The target is an XRE family transcriptional regulator from Bacillales.

Target sequence: MVRAKLRMLRKQRGITQTFISGKLGFKHPSGYSNIENGRNGLSLEHAKIISDILGVPLEELTEDAKETFLSA

Starting antibody Fv, with heavy (HC) and light (LC) chains each numbered sequentially: VH: QVQLQQSGAELVRPGTSVKISCKASGYTFTFFGMGWVKQRPGHGLEWIGDIFPGKGITNYNEKFKGKATLTADTSSSTAYMQLSSLTSEDSAVYFCATTQGGFIYWGQGTTLTVSS VL: DIQMTQSSSSFSVSLGDRTTITCKASEDILNLLAWFQQKPGNAPRLLISGASTLQTGVPSRFSGSGSGKDYTLSITSLQTEDVATYYCQQDLTDGYTFGGGTKLEIK

In silico complex, binder last:
Amino acid sequence: MVRAKLRMLRKQRGITQTFISGKLGFKHPSGYSNIENGRNGLSLEHAKIISDILGVPLEELTEDAKETFLSA
Amino acid sequence: QVQLQQSGAELVRPGTSVKISCKASGYTFTFFGMGWVKQRPGHGLEWIGDIFPGKGITNYNEKFKGKATLTADTSSSTAYMQLSSLTSEDSAVYFCATTQGGFIYWGQGTTLTVSS
Amino acid sequence: DIQMTQSSSSFSVSLGDRTTITCKASEDILNLLAWFQQKPGNAPRLLISGASTLQTGVPSRFSGSGSGKDYTLSITSLQTEDVATYYCQQDLTDGYTFGGGTKLEIK
Repeated sequence: MVRAKLRMLRKQRGITQTFISGKLGFKHPSGYSNIENGRNGLSLEHAKIISDILGVPLEELTEDAKETFLSA
Repeated sequence: QVQLQQSGAELVRPGTSVKISCKASGYTFTFFGMGWVKQRPGHGLEWIGDIFPGKGITNYNEKFKGKATLTADTSSSTAYMQLSSLTSEDSAVYFCATTQGGFIYWGQGTTLTVSS
Repeated sequence: DIQMTQSSSSFSVSLGDRTTITCKASEDILNLLAWFQQKPGNAPRLLISGASTLQTGVPSRFSGSGSGKDYTLSITSLQTEDVATYYCQQDLTDGYTFGGGTKLEIK
């Protein structure tokens, strides 16, 4: 359940999980890493921040067309 | 053809600084990250940090914070790594490598020798 | 931090033999493991990503397998050009932690 597309986009840019985790307001890198590895869902609030960091549209952050973000 | 051309070998004294360059060609420099890796005999490969030239984002291995500084010049498609306060422990081969779907494209390496 | 262990630092092998190199992670890395080949004087070369996906241009005698914490690189019908040091790398967390390397030598 790794979010392979999200992971590819981050890694292509050489951006660390620690960097994104901090921007999402987590104290530790595990906050973001659990989203990327599929242990936790991806909320719309977090997706907007990640979209801005990576410079990609929100729909690029989903694994397929059927995936939806967690509700706030 | 993606190519990463690193600056030449350096022989320097302890306590000084050095700046290693990595000139990229064959791809859009600002679209992908550039990583830096240290290799010493007996210590294998160590990741130093990454830079994303498109947004100016840098990230460092904690072990190298304060030692390495990563910059990039987008007008010349060149990434730089400065190593400061050099000691004999900094003697190594240093590689730049793109982050295009893993470390697929590597520079040829720059040998740094810190001589007392 | 995730530690990557390659238990053998070197192997002596014969040409034409099947050889395996092992790599153990300190925790489950979800098959996010790469294998690199490095010959003296050269940069590392990515052989395998995602535990089992061969990179373009890598000979089919190379294969990768494993899951969880335990991974292997296999080389069938060893050739002289395969003499090198092989590194595994976890690709799950920041730091891209590498194993210590395994050097293949010809008997």

All structures and binding effects here are predicted by computation, not measured in a lab.

## Variant 1: HC 31 and LC 30

Following HC Phe31→Arg + LC Leu30→Glu, the complex is predicted to be more stable, and both mutations enter the running best. HC Arg31 only grazes target Gln12 and Arg13, as the phenylalanine did. LC Glu30 gives up leucine's packing against target Val2 and Asn37 for a faint contact with target Arg7. Polar side chains may suit these peripheral sites, but the contacts don't clearly explain the gain.

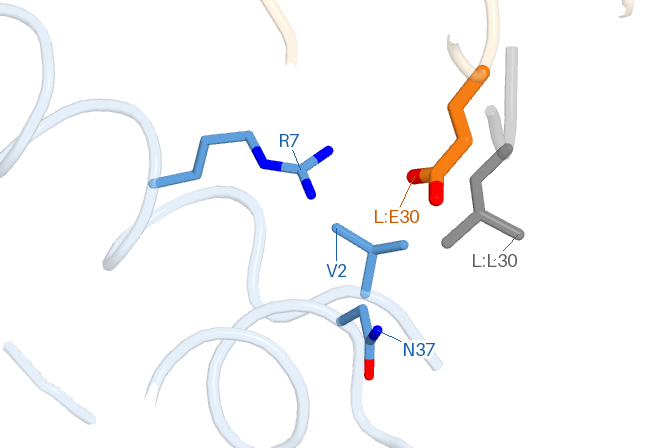
LC Leu30→Glu, with the old side chain in gray, the new one in orange, and target Val2, Arg7 and Asn37 in blue. Only one of the repeated predictions is pictured each time, with dashes for its possible hydrogen bonds; some don't hold up in repeat predictions, and the text doesn't count them.

## Variant 2: HC 33 and 99

The modelled grip of the HC Gly33→Ala + HC Thr99→Ile variant loosens sharply. HC Ala33 keeps the backbone-to-backbone hydrogen bond with target Gln12 and adds contact with target Arg13. In CDR-H3, HC Thr99 hydrogen-bonds to the target backbone at Lys11, Gln12 and Gly14, whereas isoleucine hardly makes contact. HC Asn59 also loses its bonds to target Thr16. A greasy side chain probably fits poorly against this polar backbone, though the alanine may share the blame.

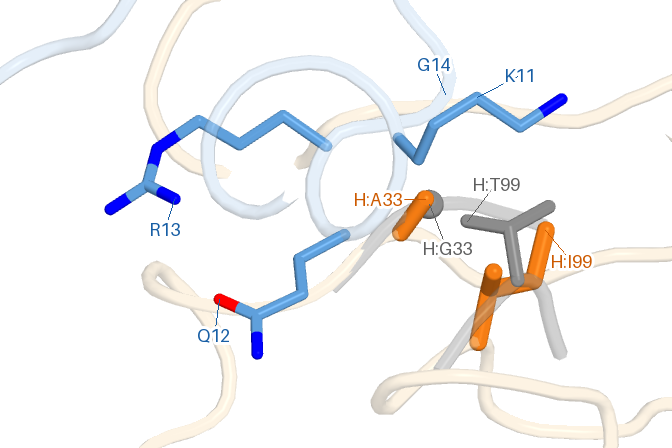
HC Gly33→Ala + HC Thr99→Ile beside target Lys11, Gln12, Arg13 and Gly14.

## Variant 3: LC 91 and 96

For LC Asp91→Asn + LC Tyr96→Asp, the computed verdict is a large loss. In the running best, LC Asp91 forms a salt bridge with target Lys11, while LC Tyr96 makes no lasting contact. The mutations remove that bridging charge and replace a ring elsewhere in CDR-L3 with an acid. No reliable bound structure emerges, so the cause is uncertain.

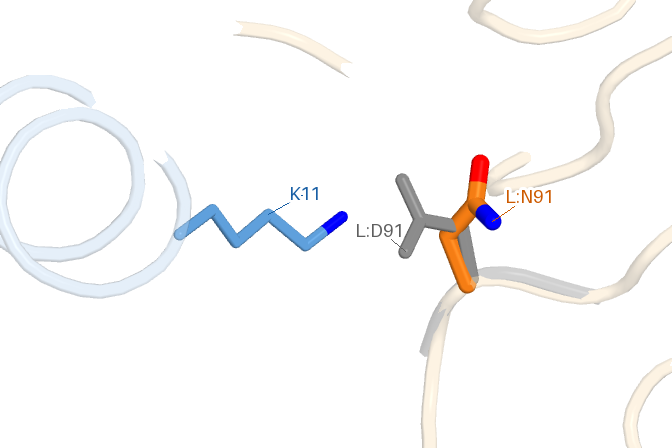
LC Asp91→Asn near target Lys11, overlaid on the earlier pose.

## Variant 4: HC 52 and LC 96

With HC Phe52→Arg + LC Tyr96→Glu, the predicted complex is far less stable. HC Phe52, in CDR-H2, rests against target Arg13 and Ile15. Arginine would trade that aromatic packing for a positive charge beside another one, while LC 96 again receives an acid. Either could hurt, and the variant cannot be placed on the target with confidence.

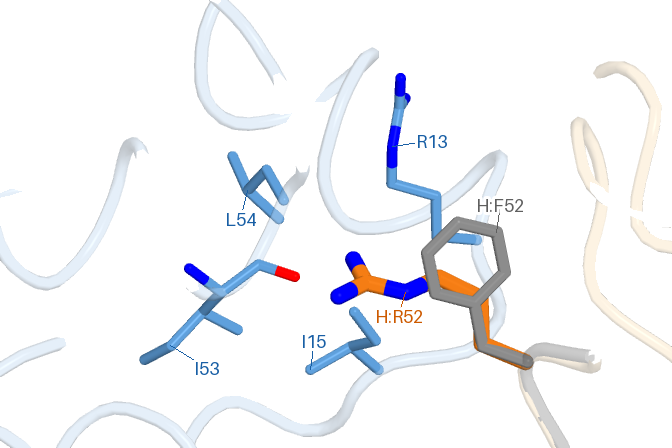
HC Phe52→Arg overlaid on the earlier pose, with target Arg13, Ile15, Ile53 and Leu54.

## Variant 5: HC 31 and 51

HC Arg31→Glu + HC Ile51→Val greatly loosens the predicted grip. Both original residues merely brush the target, and neither replacement keeps a steady contact. The binder shifts, costing HC Phe52 its packing against target Ile15 and HC Lys55 its hydrogen bond to the backbone of target Asp52. Residues at the margin can apparently influence how the whole interface sits.

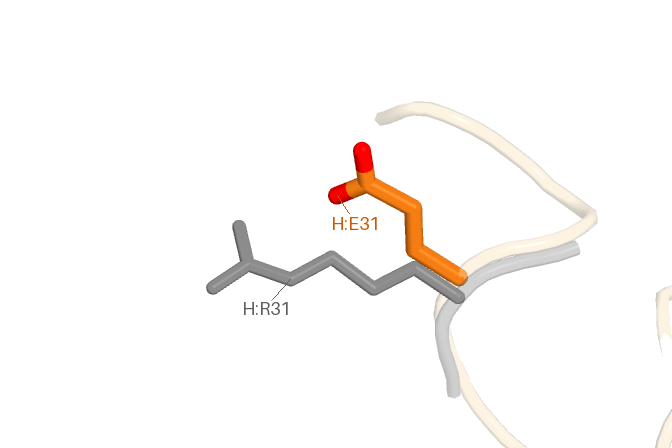
HC Arg31→Glu, with the previous binder overlaid on the new pose and no target residue near enough to draw.

## Variant 6: HC 50 and LC 95

The computed verdict on HC Asp50→Tyr + LC Gly95→Phe is a gain, and both join the running best. HC Tyr50 keeps the aspartate's contact with target Gly14 and extends to target Thr16. LC Phe95 also leans on that threonine, where glycine offered no steady contact. Elsewhere, HC Lys55 gains a salt bridge with target Asp52. The rings plausibly fill space around the target loop, although their contributions can't be separated.

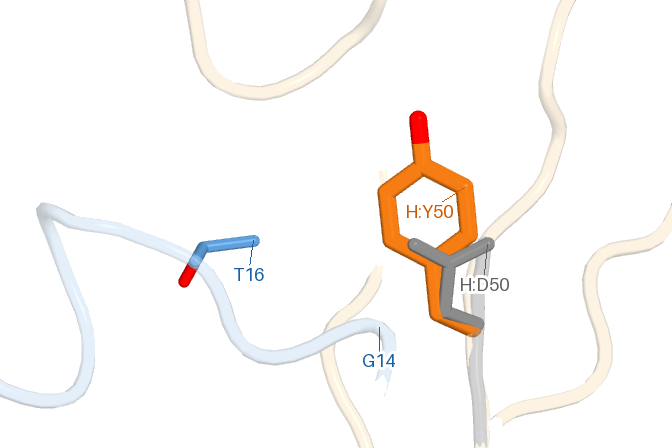
HC Asp50→Tyr beside target Gly14 and Thr16.

## Variant 7: HC 31 and 50

After HC Arg31→Phe + HC Tyr50→Asp, the modelled complex is much less stable. Both mutations restore starting residues. HC 31 stays marginal, while HC Asp50 touches target Gly14 but no longer Thr16. The HC Lys55 salt bridge disappears, as does the bond from HC Asn59 to the target backbone. A charge may be unwelcome beside the target loop, but losing HC Arg31 could matter too.

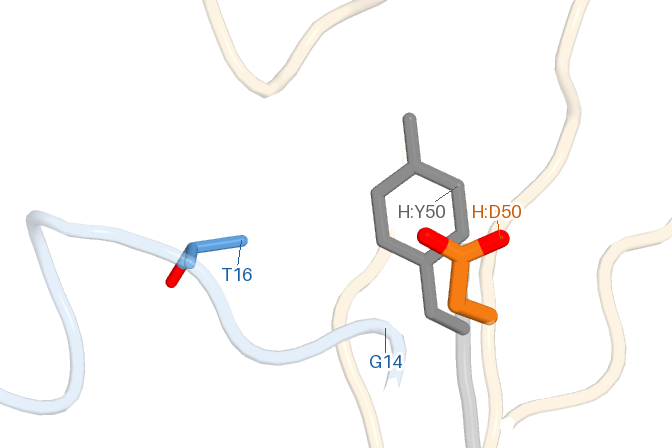
HC Tyr50→Asp beside target Gly14 and Thr16.

## Variant 8: HC 52 and 99

The HC Phe52→Gln + HC Thr99→Lys variant is expected to grip far more loosely. HC Gln52 still lies against target Arg13 and Ile15, though without an aromatic face. HC Lys99 loses threonine's contacts with target Gln12 and Gly14 and brings its positive charge close to target Lys11. Repulsion is a likely contributor.

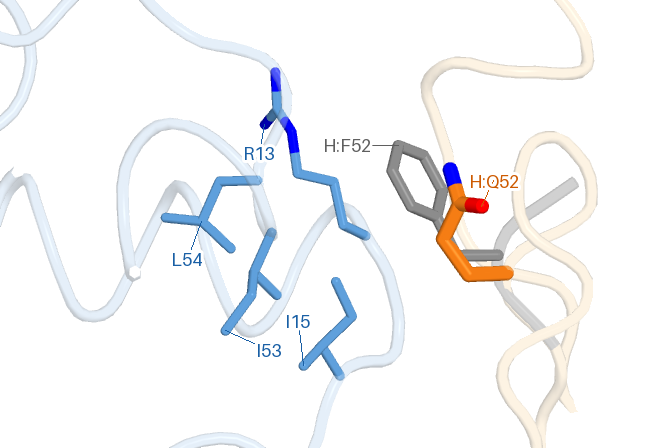
HC Phe52→Gln among target Arg13, Ile15, Ile53 and Leu54.

## Variant 9: HC 33 and LC 94

For HC Gly33→Ile + LC Asp94→Arg, the predicted verdict is a heavy loss. HC Gly33 sits backbone to backbone with target Gln12, where a branched side chain may not fit. LC Asp94 hydrogen-bonds to the backbone of target Gln17 and Thr18 and to the Thr18 side chain, an acceptor role that arginine cannot fill. Without a trustworthy structure for this variant, both explanations are inferences.

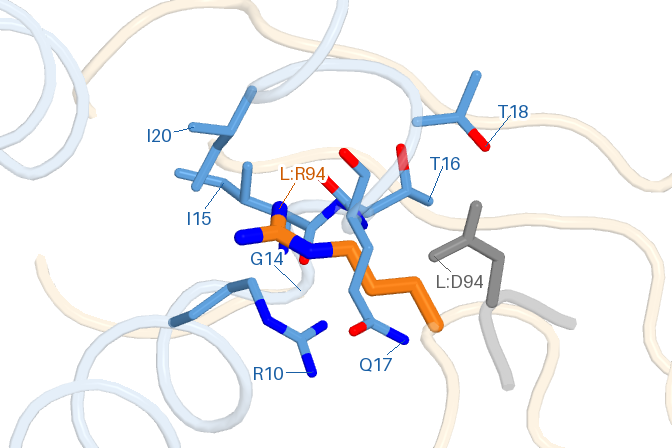
LC Asp94→Arg overlaid on the earlier pose, near target residues including Arg10, Thr16, Gln17 and Thr18.

## Variant 10: HC 50 and 51

Following HC Tyr50→Ala + HC Ile51→Val, the complex is predicted to be about equally stable, so the running best stands. HC Ala50 touches target Gly14 but not Thr16, and HC Val51 still skims target Arg13. HC Asn59 and HC Thr99 gain bonds to the backbone of target Gly14, perhaps offsetting lost contacts. The tyrosine therefore seems dispensable, and the tolerated valine points toward HC Glu31 as the problem in variant 5.

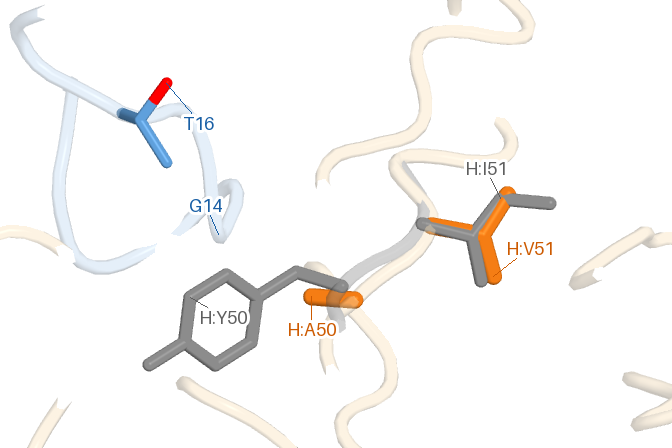
HC Tyr50→Ala + HC Ile51→Val with target Gly14 and Thr16.

## Variant 11: HC 59 and LC 91

With HC Asn59→Asp + LC Asp91→Asn, the modelled grip neither tightens nor loosens appreciably, and neither mutation is kept. HC Asp59 retains the hydrogen bond to the side chain of target Thr16, but loses the one to its backbone and the contact with target Phe19. LC Asn91 replaces the salt bridge to target Lys11 with a hydrogen bond. A neutral partner appears sufficient there, which casts suspicion on LC Asp96 in variant 3.

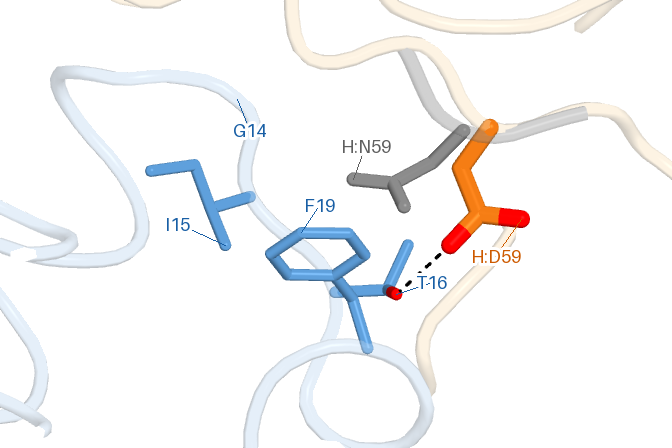
HC Asn59→Asp with target Gly14, Ile15, Thr16 and Phe19.

## Variant 12: HC 32 and LC 94

HC Phe32→Leu + LC Asp94→Tyr comes out as a large predicted loss. HC Leu32 only brushes target Gln12, against which the phenylalanine packed. LC Tyr94 rests on target Thr16 and Thr18 but makes none of aspartate's hydrogen bonds. Bulk seems a poor substitute for that polar network, though the weaker CDR-H1 contact may also count.

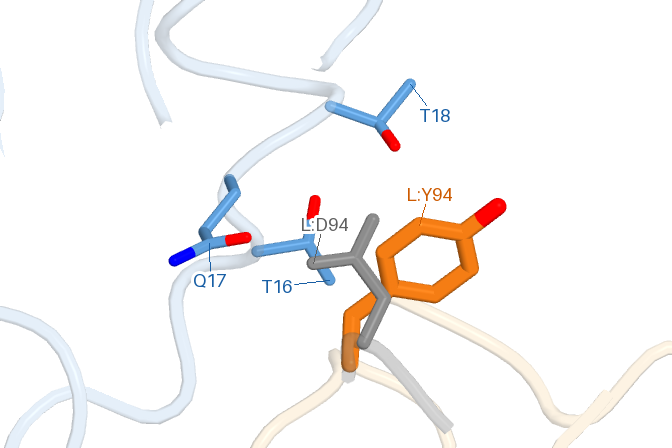
LC Asp94→Tyr beside target Thr16, Gln17 and Thr18.

## Variant 13: HC 54 and 99

After HC Gly54→Ala + HC Thr99→Asn, the computed complex is more stable, and both mutations carry forward. HC 54 has no steady target contact before or after. HC Asn99 stays against target Gln12 but drops threonine's hydrogen bond to it and the contact with target Gly14. Meanwhile, HC Phe52 now reaches target Leu54. Alanine may stiffen CDR-H2, or asparagine may seat the binder better; the contacts don't settle it.

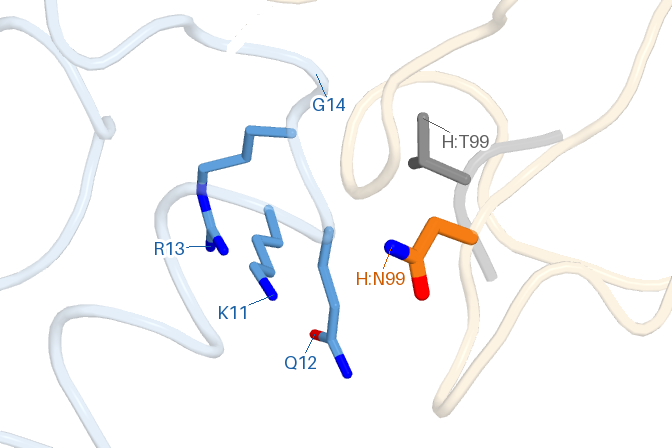
HC Thr99→Asn beside target Lys11, Gln12, Arg13 and Gly14.

## Variant 14: HC 33 and LC 91

The predicted grip of the HC Gly33→Glu + LC Asp91→Ala variant loosens drastically. Glutamate adds bulk and charge where the binder's backbone meets target Gln12, and alanine removes the side-chain partner of target Lys11. Both are plausible causes, but there is no dependable bound structure to check.

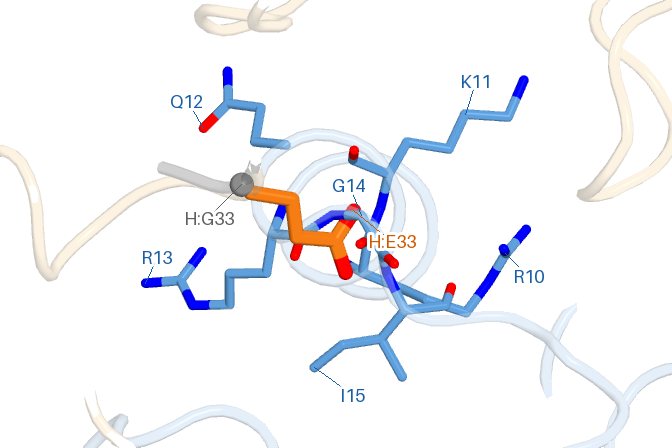
HC Gly33→Glu overlaid on the earlier pose, with target Arg10 through Ile15.

## Variant 15: LC 95 and 96

The computed verdict on LC Phe95→Leu + LC Tyr96→Asp is a loss. LC Leu95 fails to keep the ring's contact with target Thr16. LC Asp96 forms a salt bridge with target Lys11, which tyrosine scarcely reached, and LC Asp91 gains bonds to target Arg7. The added charge pairs apparently don't make up for removing the two rings.

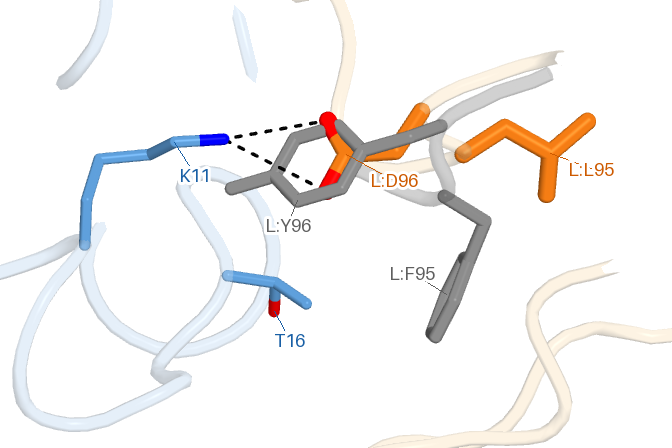
LC Phe95→Leu + LC Tyr96→Asp with target Lys11 and Thr16.

## The final design

Variant 13 is the overall best and is predicted to bind far better than the starting design. It carries HC Phe31→Arg + HC Asp50→Tyr + HC Gly54→Ala + HC Thr99→Asn + LC Leu30→Glu + LC Gly95→Phe.

Final sequence: VH: QVQLQQSGAELVRPGTSVKISCKASGYTFTRFGMGWVKQRPGHGLEWIGYIFPAKGITNYNEKFKGKATLTADTSSSTAYMQLSSLTSEDSAVYFCATNQGGFIYWGQGTTLTVSS VL: DIQMTQSSSSFSVSLGDRTTITCKASEDIENLLAWFQQKPGNAPRLLISGASTLQTGVPSRFSGSGSGKDYTLSITSLQTEDVATYYCQQDLTDFYTFGGGTKLEIK

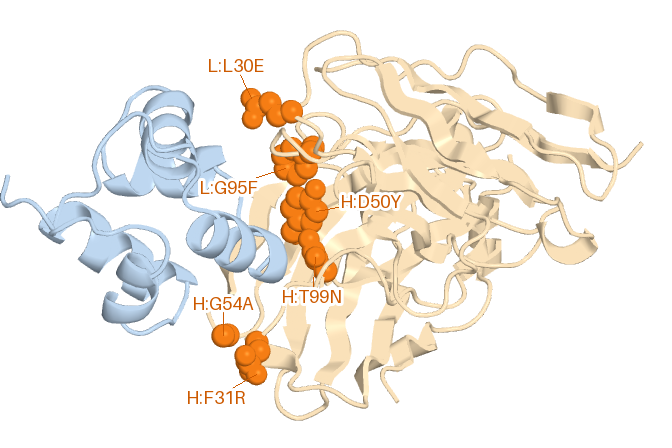
The whole final complex, with the target in pale blue, the binder in pale orange and the mutated side chains as orange spheres.

## What this target wants

The predictions favor a binder that follows the target from Lys11 to Phe19, hydrogen-bonding to its backbone and packing around its Gly14–Thr16 loop. Because mutations come in pairs throughout, individual preferences are inferred.

On the polar side, they favor HC Gly33 against target Gln12, LC Asp94 at target Gln17 and Thr18, and HC Lys55 at target Asp52. Either asparagine or aspartate appears workable at HC 59, facing target Thr16, and at LC 91, facing target Lys11. HC 99 suits a small, neutral, polar side chain.

For packing, they favor phenylalanines: HC 32 on target Gln12, HC 52 on target Arg13, Ile15 and Leu54, and LC 95 on target Thr16. HC 50 accepts tyrosine or alanine. HC Arg31 and LC Tyr96 look worth keeping despite their scant contacts.

The changes to avoid are those that accompany weaker predicted binding: a side chain at HC 33, arginine or tyrosine at LC 94, isoleucine or lysine at HC 99, loss of the ring at HC 52, and acids at HC 31, HC 50 or LC 96.